# Shaping a nanobody against an archaeal ArsR family regulator

A glutamate stands beside a phenylalanine on one helix of an ArsR family transcriptional regulator from Candidatus Lokiarchaeota, placing a charged hydrogen-bond acceptor next to a hydrophobic surface. This site is the target of a 126-residue nanobody (VHH). All structures and binding outcomes described here come from computation, and none is measured.

Target sequence: MHRTNMKLENLRLDLLKALSDETRLKLLEFLRHGNEICVCDIEKVFDKTQSTLSRHLKTLTQAGILESRRDGNKKLFKVKDTQIFKLLAVVDNLIKRNERFKKIVELQQKI

Starting nanobody: QVQLVESGGGLVQAGGSLRLSCAVSGRISSDNAMGWFRQAPGKEREFVATIFWSYGPKLYADSVKGRFTISRDTAKNMVFLQMNSLKIEDTALYYCAVVSTRNPLLLRSTESVLYWGQGTQVTVSS

The two are predicted to dock like this:
Amino acid sequence: MHRTNMKLENLRLDLLKALSDETRLKLLEFLRHGNEICVCDIEKVFDKTQSTLSRHLKTLTQAGILESRRDGNKKLFKVKDTQIFKLLAVVDNLIKRNERFKKIVELQQKI
Amino acid sequence: QVQLVESGGGLVQAGGSLRLSCAVSGRISSDNAMGWFRQAPGKEREFVATIFWSYGPKLYADSVKGRFTISRDTAKNMVFLQMNSLKIEDTALYYCAVVSTRNPLLLRSTESVLYWGQGTQVTVSS
Repeated sequence: MHRTNMKLENLRLDLLKALSDETRLKLLEFLRHGNEICVCDIEKVFDKTQSTLSRHLKTLTQAGILESRRDGNKKLFKVKDTQIFKLLAVVDNLIKRNERFKKIVELQQKI
Repeated sequence: QVQLVESGGGLVQAGGSLRLSCAVSGRISSDNAMGWFRQAPGKEREFVATIFWSYGPKLYADSVKGRFTISRDTAKNMVFLQMNSLKIEDTALYYCAVVSTRNPLLLRSTESVLYWGQGTQVTVSS
């Protein structure tokens, strides 16, 4: 854990970087309803290795988006604060309000 | 209430392809998923694929991974299942479904289904 630079600017950057990944965004939607889920059960849904998923979950936890606790020999993850979903909704709204992207959003696709 | 109407079923030779469509009348909540389930004669209804209505994962039964692709068009309120490399064992009545995401460990279960379509028959011949 880096202790040398806990300034708001660095924390903001870490949060935004944590959100800038397709797998991590999908993990958030998977965990949206507040369930506590271990990586072993997440692995059954995501076609990713346990080591890959653990790295993504660690990134989200270190950015303060998820929290974890131990339950026996399992580590359980959940969304720490549902405010993260309000932030993502603002991102979506900015995209939808931008006339440059309206065609792309309307043609959003299958497959 | 939500109505689901499947189309695109039919008879196809093994190795062939079909694309199923599901038109949804009514509003799908952003915290729901859409799924495809199937029922072969004499068997129970089984999970095929699920896609979150918002941004989220796609899930597939092991028997269809790599061959089937679920997709959605939220602007048109539609869900699709592209079925490639079809096998005789894929013969079934295919149902479109609205699936609750409240317990994500049950996304493959019929117990999470809120609404069912009427089904469309897919028959794969040798």

Residues are numbered sequentially along each chain, without an antibody numbering scheme. In the starting model, CDR2 lies across the target's helical residues L25, K26, E29 and F30 and extends to V45 and F46. CDR3 meets F30, H33, N35, I37, D41 and K44, while CDR1 touches H33 and the framework approaches the target's C-terminus. Each trial mutates the best design so far, called the reference, and is compared with it.

## 1. Y55F and T101Y

With Y55F in CDR2 and T101Y in CDR3, predicted binding is weaker. In the reference, Y55 rests against target L25 and K26, and T101 hydrogen-bonds to target H33. One mutation removes a hydroxyl and the other installs a bulky ring, but the variant has no reliable pose to show which matters.

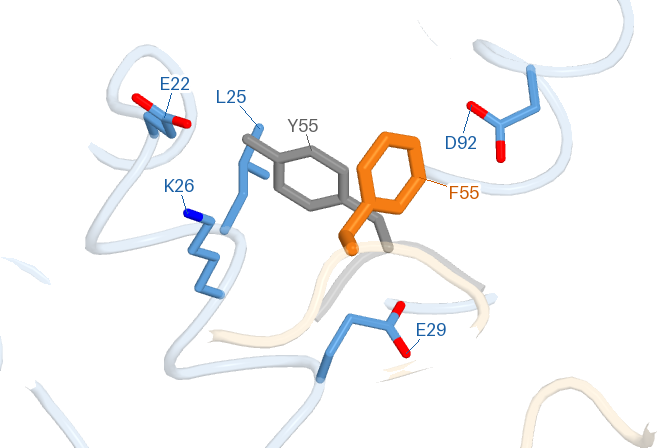
Y55F near target L25, K26 and E29, with the old side chain gray, the new one orange and target residues blue. Here and below, any dashes link polar atoms that lie close in one sampled model; the text goes by what most predictions agree on, which may be fewer bonds.

## 2. F52Y and T101V

Pairing F52Y in CDR2 with T101V leaves predicted affinity about level. F52 packs against target E29 and F30, which the tyrosine only grazes. Valine resembles threonine in shape but lacks its hydroxyl, so the hydrogen bond to target H33 gives way to a faint contact. That bond appears dispensable here, and the starting design remains the reference.

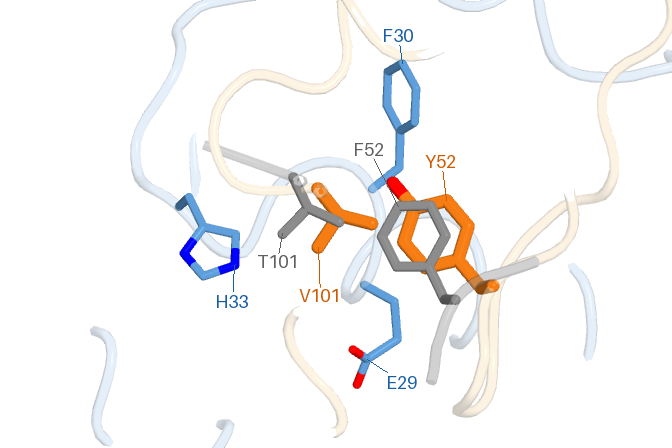
F52Y and T101V with target E29, F30 and H33.

## 3. P57L

P57L, in CDR2, makes predicted binding much weaker. The proline sits against target V45 and F46, whereas the leucine variant cannot be placed with confidence. Both side chains are hydrophobic, so the cause may lie in leucine's longer reach or in the loss of proline's restraint on the backbone.

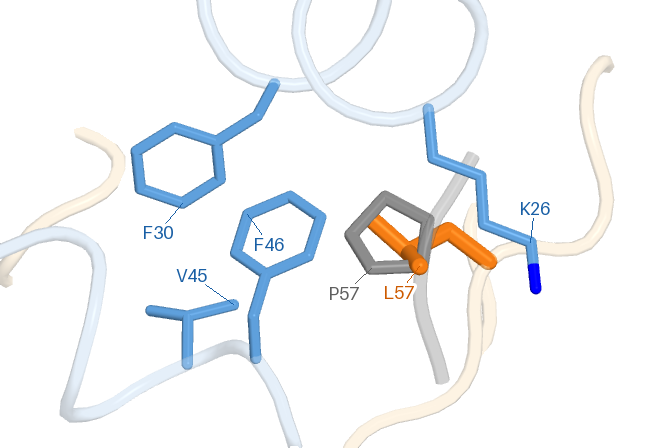
P57L beside target K26, F30, V45 and F46.

## 4. S54Y

After S54Y in CDR2, predicted affinity is essentially unchanged. The serine hydrogen-bonds to target E29, while the tyrosine finds no consistent partner. The serine's bond evidently contributes little, perhaps because water can satisfy both groups. The mutation is not kept.

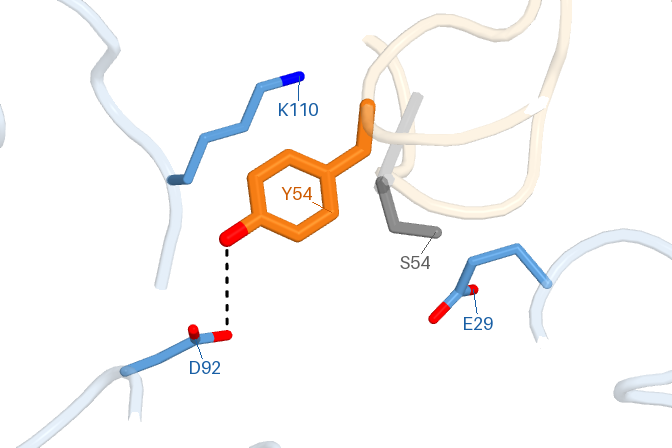
S54Y with target E29, D92 and K110.

## 5. D31G and L105E

When D31G in CDR1 accompanies L105E in CDR3, predicted affinity falls sharply. No dependable pose remains. Glycine removes the side chain that lies against target H33, and glutamate puts a negative charge where leucine packs on target I37 and D41. Repulsion from D41 is plausible, although the two mutations cannot be separated here.

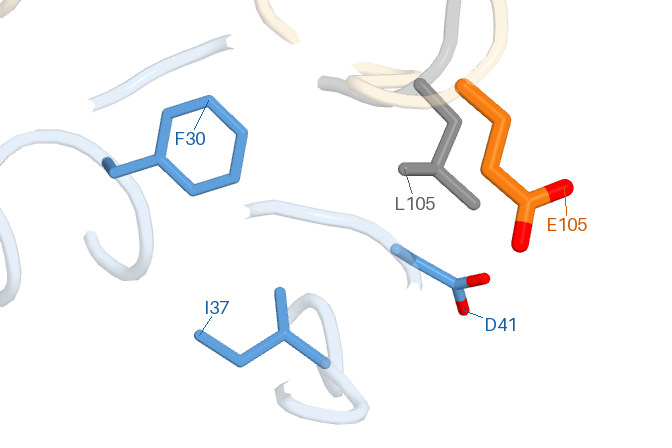
L105E near target F30, I37 and D41.

## 6. L105A

L105A alone leaves predicted binding far weaker. Alanine adds no charge but is too short to cover target I37 and D41 as leucine does, and the complex has no well-defined arrangement. Loss of hydrophobic packing could therefore account for both this result and the previous one.

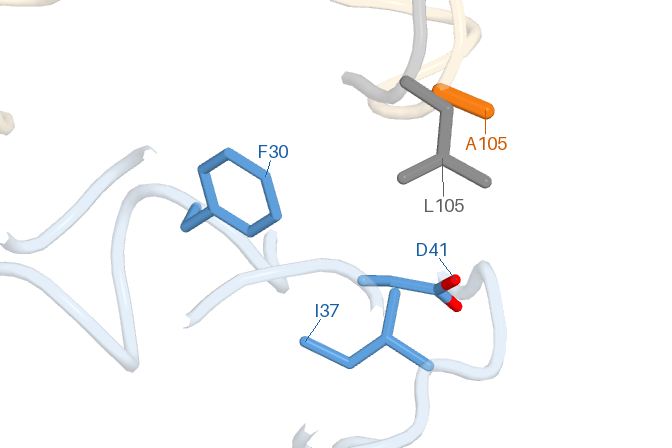
L105A with target F30, I37 and D41.

## 7. Y55K and T101L

The combination of Y55K and T101L brings a large fall in predicted affinity. Lysine replaces the ring lying on target L25 and K26 with a positive charge, which K26 may repel. Leucine adds bulk and cannot reproduce threonine's hydrogen bond to target H33. Without a trustworthy pose, either could be responsible.

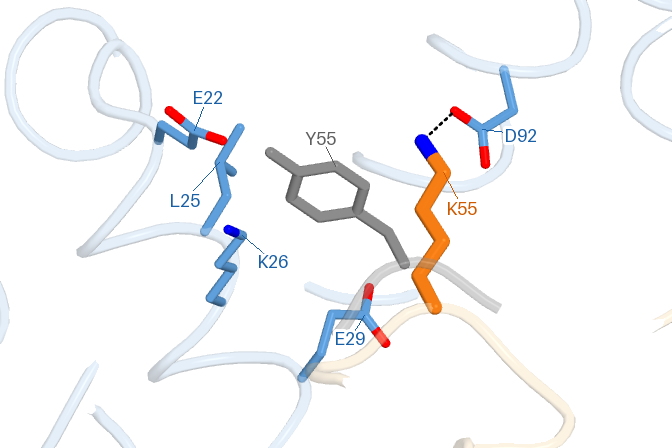
Y55K near target L25, K26 and E29.

## 8. P104W and L105Y

With the adjacent CDR3 mutations P104W and L105Y, predicted binding is much weaker. In the reference, P104 fits against target F30 and N35, and L105 against target I37 and D41. The variant yields no convincing pose, suggesting that this stretch cannot accommodate both large rings or depends on proline for its shape.

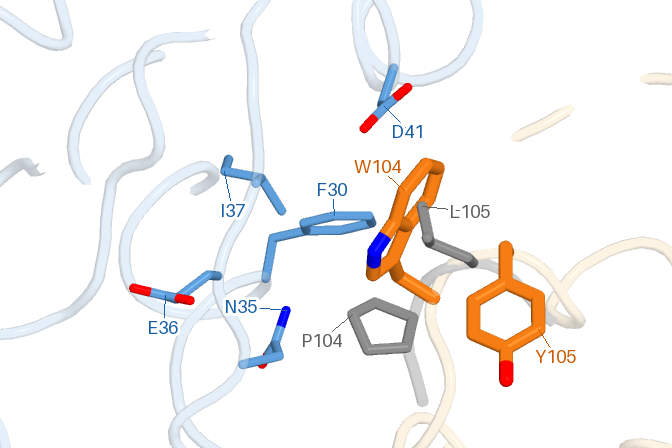
P104W and L105Y among target F30, N35, I37 and D41.

## 9. S54Y and P57L

When S54Y and P57L are made together, predicted binding is stronger. L57 packs against target K26, F30 and F46, whereas proline touches V45 and F46. Y54 hydrogen-bonds to target E29 through its backbone and also bonds to target D92. The neighbouring Y55 gains its own backbone bond to E29 and packing on target E29 and L88, while binder R108 loses its bond to the backbone of target K44.

Separately, S54Y is neutral and P57L strongly unfavourable, so the gain belongs to the pair. CDR2 appears to reseat itself, presenting backbone NH groups to the glutamate while leucine covers the aromatic patch. This double mutant becomes the reference.

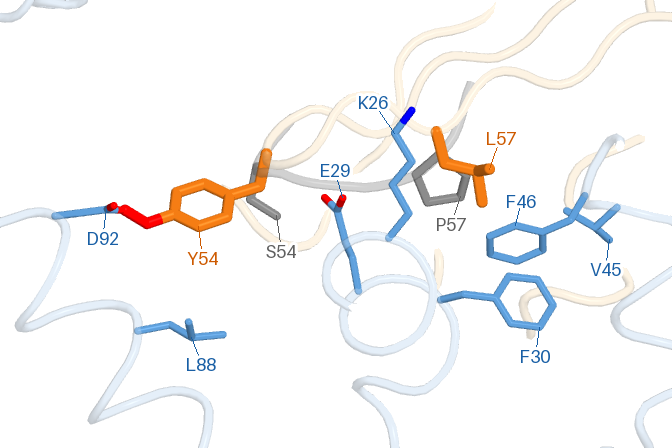
S54Y and P57L with target K26, E29, F30, F46 and D92.

## 10. R102K

R102K in CDR3 makes no appreciable difference to predicted affinity. Lysine lies against target H33 as arginine does, suggesting that either long, basic side chain serves. The reference keeps arginine.

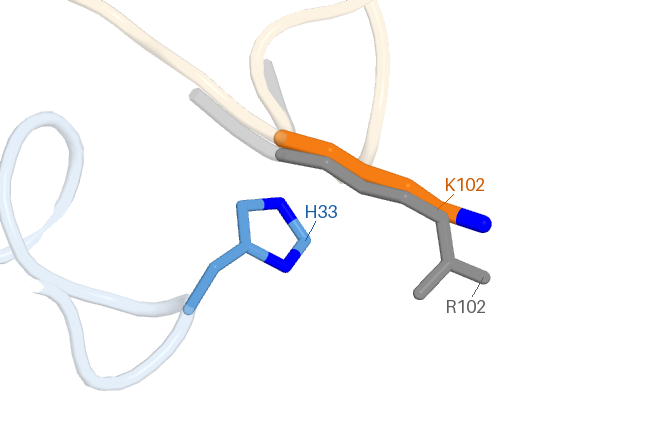
R102K beside target H33.

## 11. I28E

Predicted affinity rises with I28E in CDR1. Neither isoleucine nor glutamate makes a persistent contact with the target, so the contacts do not explain the gain. An effect on loop conformation or long-range electrostatics is possible but unproven. E28 joins Y54 and L57 in the new reference.

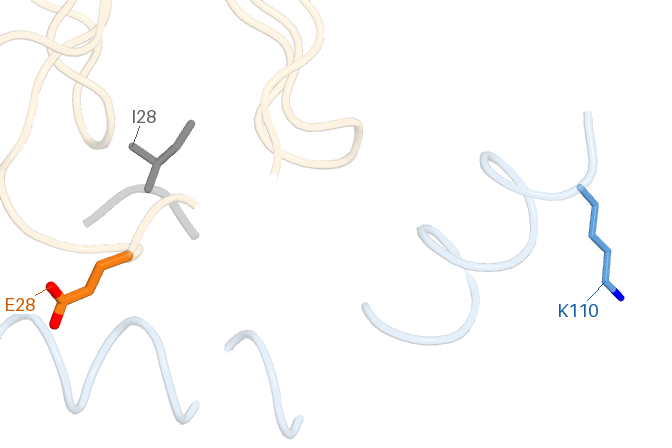
I28E and target K110.

## 12. L57F

On introducing L57F, predicted affinity falls steeply. Of leucine's target partners, K26, F30 and F46, phenylalanine keeps only K26. Binder W53 and Y54 lose their backbone bonds to target E29, and Y55 leaves target L25. The rigid ring seems to displace CDR2. New contacts from framework S71, R72 and T74 to the target's C-terminal Q108, Q109 and I111 do not compensate.

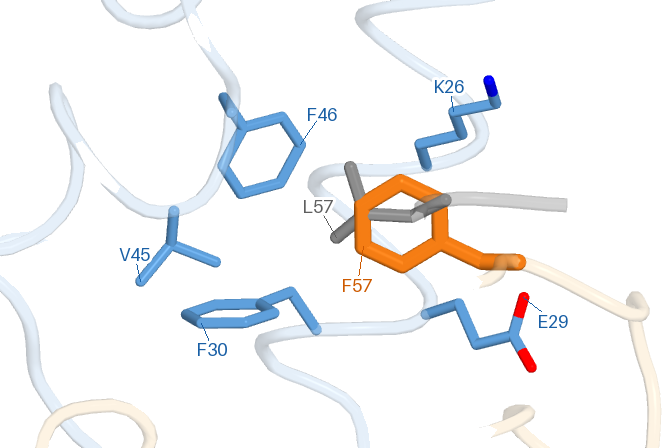
L57F with target K26, E29, F30 and F46.

## 13. F52Y and Y54K

F52Y combined with Y54K gives far weaker predicted binding. In the reference, F52 covers target E29 and F30, while Y54 packs on E29 and bonds to it through the backbone. The variant has no credible pose. Because F52Y is tolerated in trial 2, suspicion falls on the lost ring at 54, but that earlier trial uses a different CDR2.

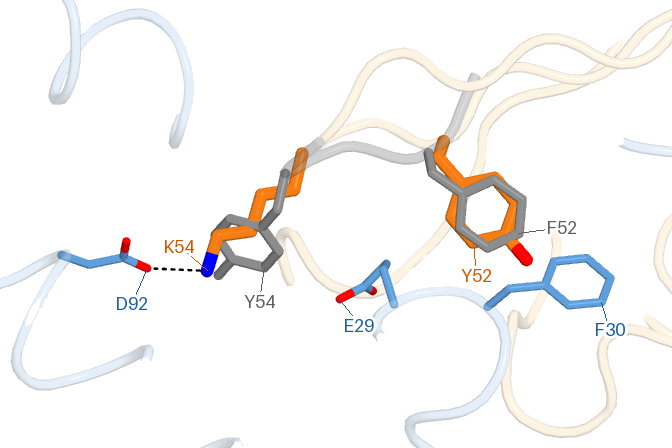
F52Y and Y54K near target E29, F30 and D92.

## 14. F52K

With F52K, predicted affinity drops a long way. Lysine might be expected to pair with target E29, yet no reliable complex emerges. A flexible, charged chain is probably a poor substitute for the flat ring that packs against both E29 and F30.

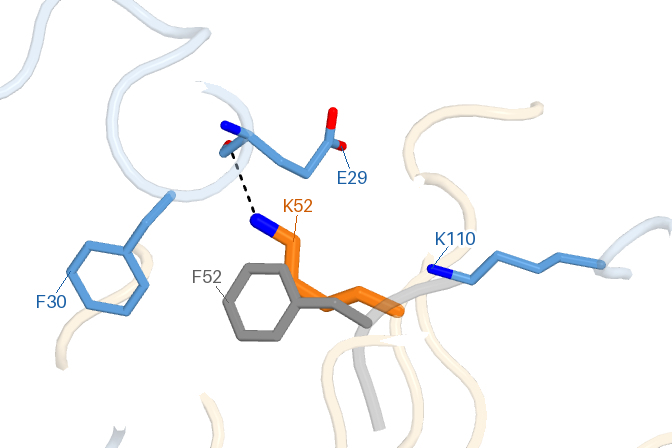
F52K with target E29, F30 and K110.

## 15. G56E

G56E in CDR2 makes predicted binding considerably weaker. The glycine only brushes target K26 and E29, so little direct contact is at stake, yet the variant's placement becomes uncertain. The loop may need a backbone conformation that glycine adopts easily, or an acid may be unwelcome near E29.

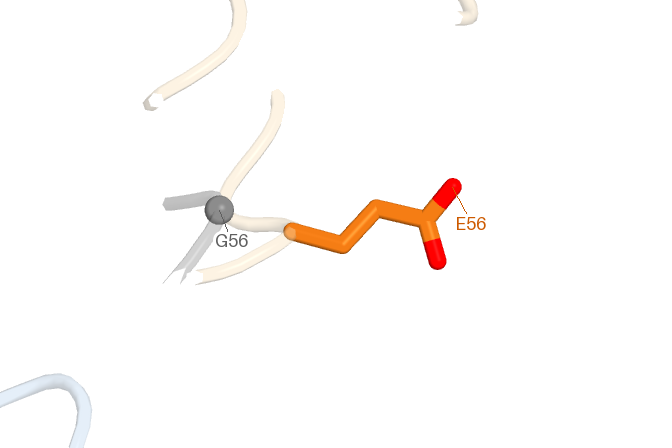
G56E, with no target residue close enough to be drawn.

## 16. Y55L

Predicted binding is much weaker after Y55L. Leucine preserves the packing on target L25 and E29 and the backbone bond to E29, but loses tyrosine's contact with target K26. Binder W53 also loses its backbone bond to E29. The broad tyrosine side chain probably both covers the helix and steadies the loop, which hydrophobicity alone does not achieve.

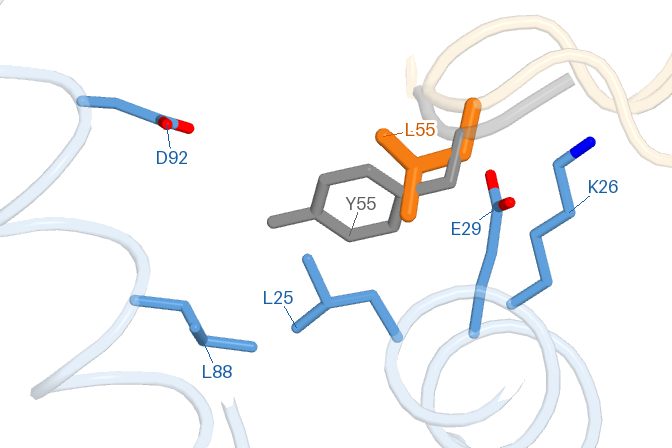
Y55L beside target L25, K26 and E29.

## 17. G56D and L57M

Together, G56D and L57M cause predicted affinity to fall markedly. Aspartate replaces the glycine that skirts target K26 and E29, and flexible methionine replaces the branched leucine on target K26, F30 and F46. No pose is well supported. The result echoes G56E, so it says little about methionine itself.

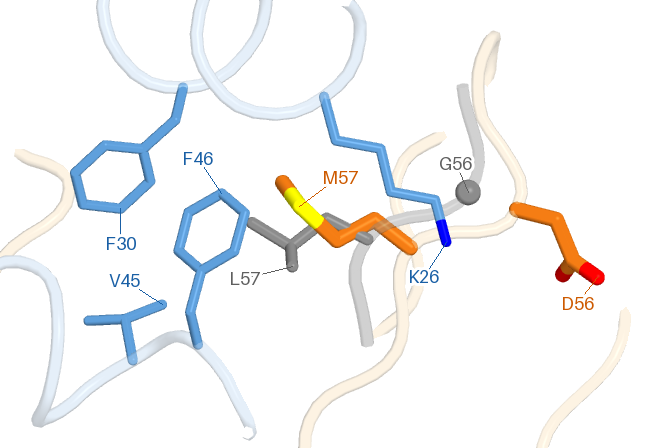
G56D and L57M with target K26, F30, V45 and F46.

## 18. L57F and R102Q

For L57F with R102Q, predicted binding is again far weaker. In the reference, L57 covers target K26, F30 and F46, while R102 packs on target H33 and bonds through its backbone to target N35. The variant cannot be positioned reliably. L57F alone produces a large loss, leaving the effect of the uncharged glutamine unresolved.

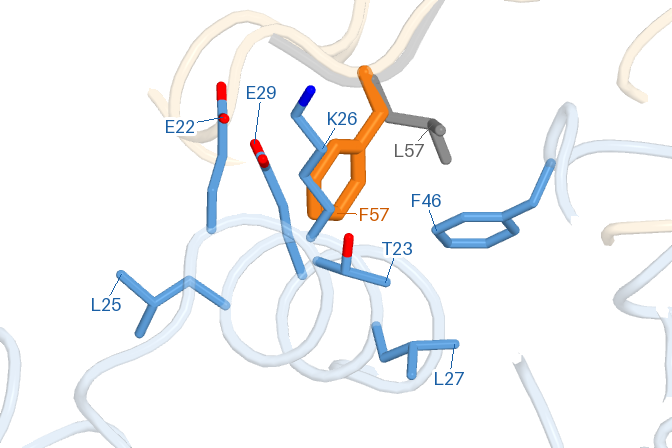
L57F, laid onto the earlier design's pose, near target L25, K26, E29 and F46.

## 19. D31N

D31N in CDR1 leaves predicted affinity much as it is. Aspartate rests against target H33, whereas asparagine packs on and hydrogen-bonds to target R32. One loop contact seems to substitute for another, and the reference keeps D31.

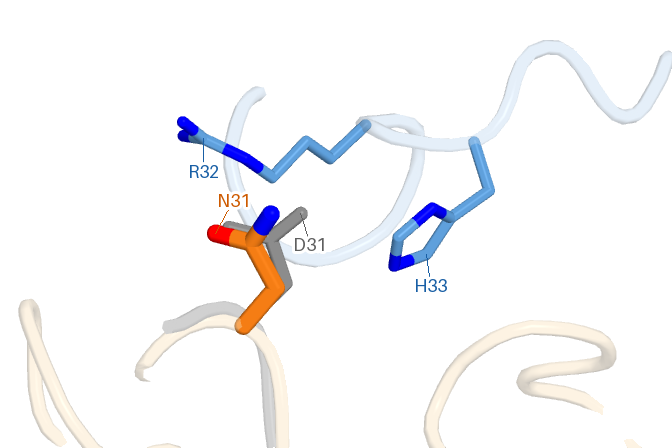
D31N with target R32 and H33.

## What the target asks of a binder

The best design carries I28E, S54Y and P57L. Its predicted binding is far stronger than that of the starting nanobody, and its modelled interface is moderately confident.

Final nanobody: QVQLVESGGGLVQAGGSLRLSCAVSGRESSDNAMGWFRQAPGKEREFVATIFWYYGLKLYADSVKGRFTISRDTAKNMVFLQMNSLKIEDTALYYCAVVSTRNPLLLRSTESVLYWGQGTQVTVSS

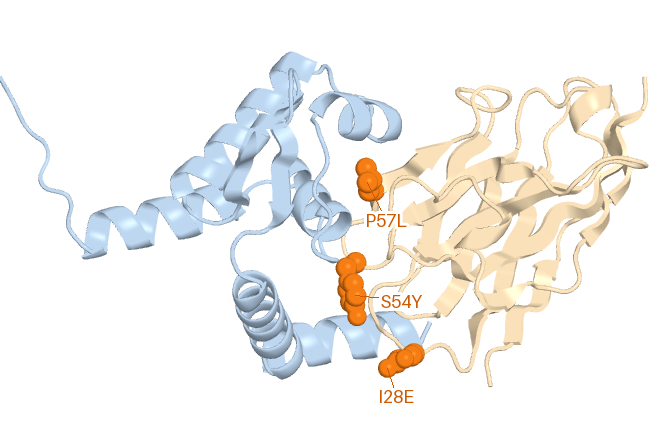
The final complex, with the target pale blue, the binder pale orange and side chains that differ from the start as orange spheres.

The predictions favor a CDR2 that surrounds target E29 with backbone hydrogen bonds, from binder W53, Y54 and Y55, and covers the neighbouring surface with well-fitted side chains. They favor an aromatic ring at binder position 52 over target E29 and F30, tyrosine at 55 along target L25 and K26, and glycine at 56. Leucine at 57 suits target F30 and F46, but helps only in combination with tyrosine at 54.

In CDR3, the models favor leucine at 105 against target I37 and D41, alongside P104, which is never varied alone. The binder positions facing target H33 are more forgiving, accepting the conservative substitutions N31, V101 (tested with Y52) and K102. Glutamate at 28 is favored for reasons the contacts do not reveal.

The predictions argue against lysine at 52, leucine at 55, an acid at 56, phenylalanine at 57 and a shortened side chain at 105. Although the site is rich in charged residues, no variant that adds a charge to CDR2 is predicted to bind better, and the models instead favor close packing around the backbone bonds to target E29.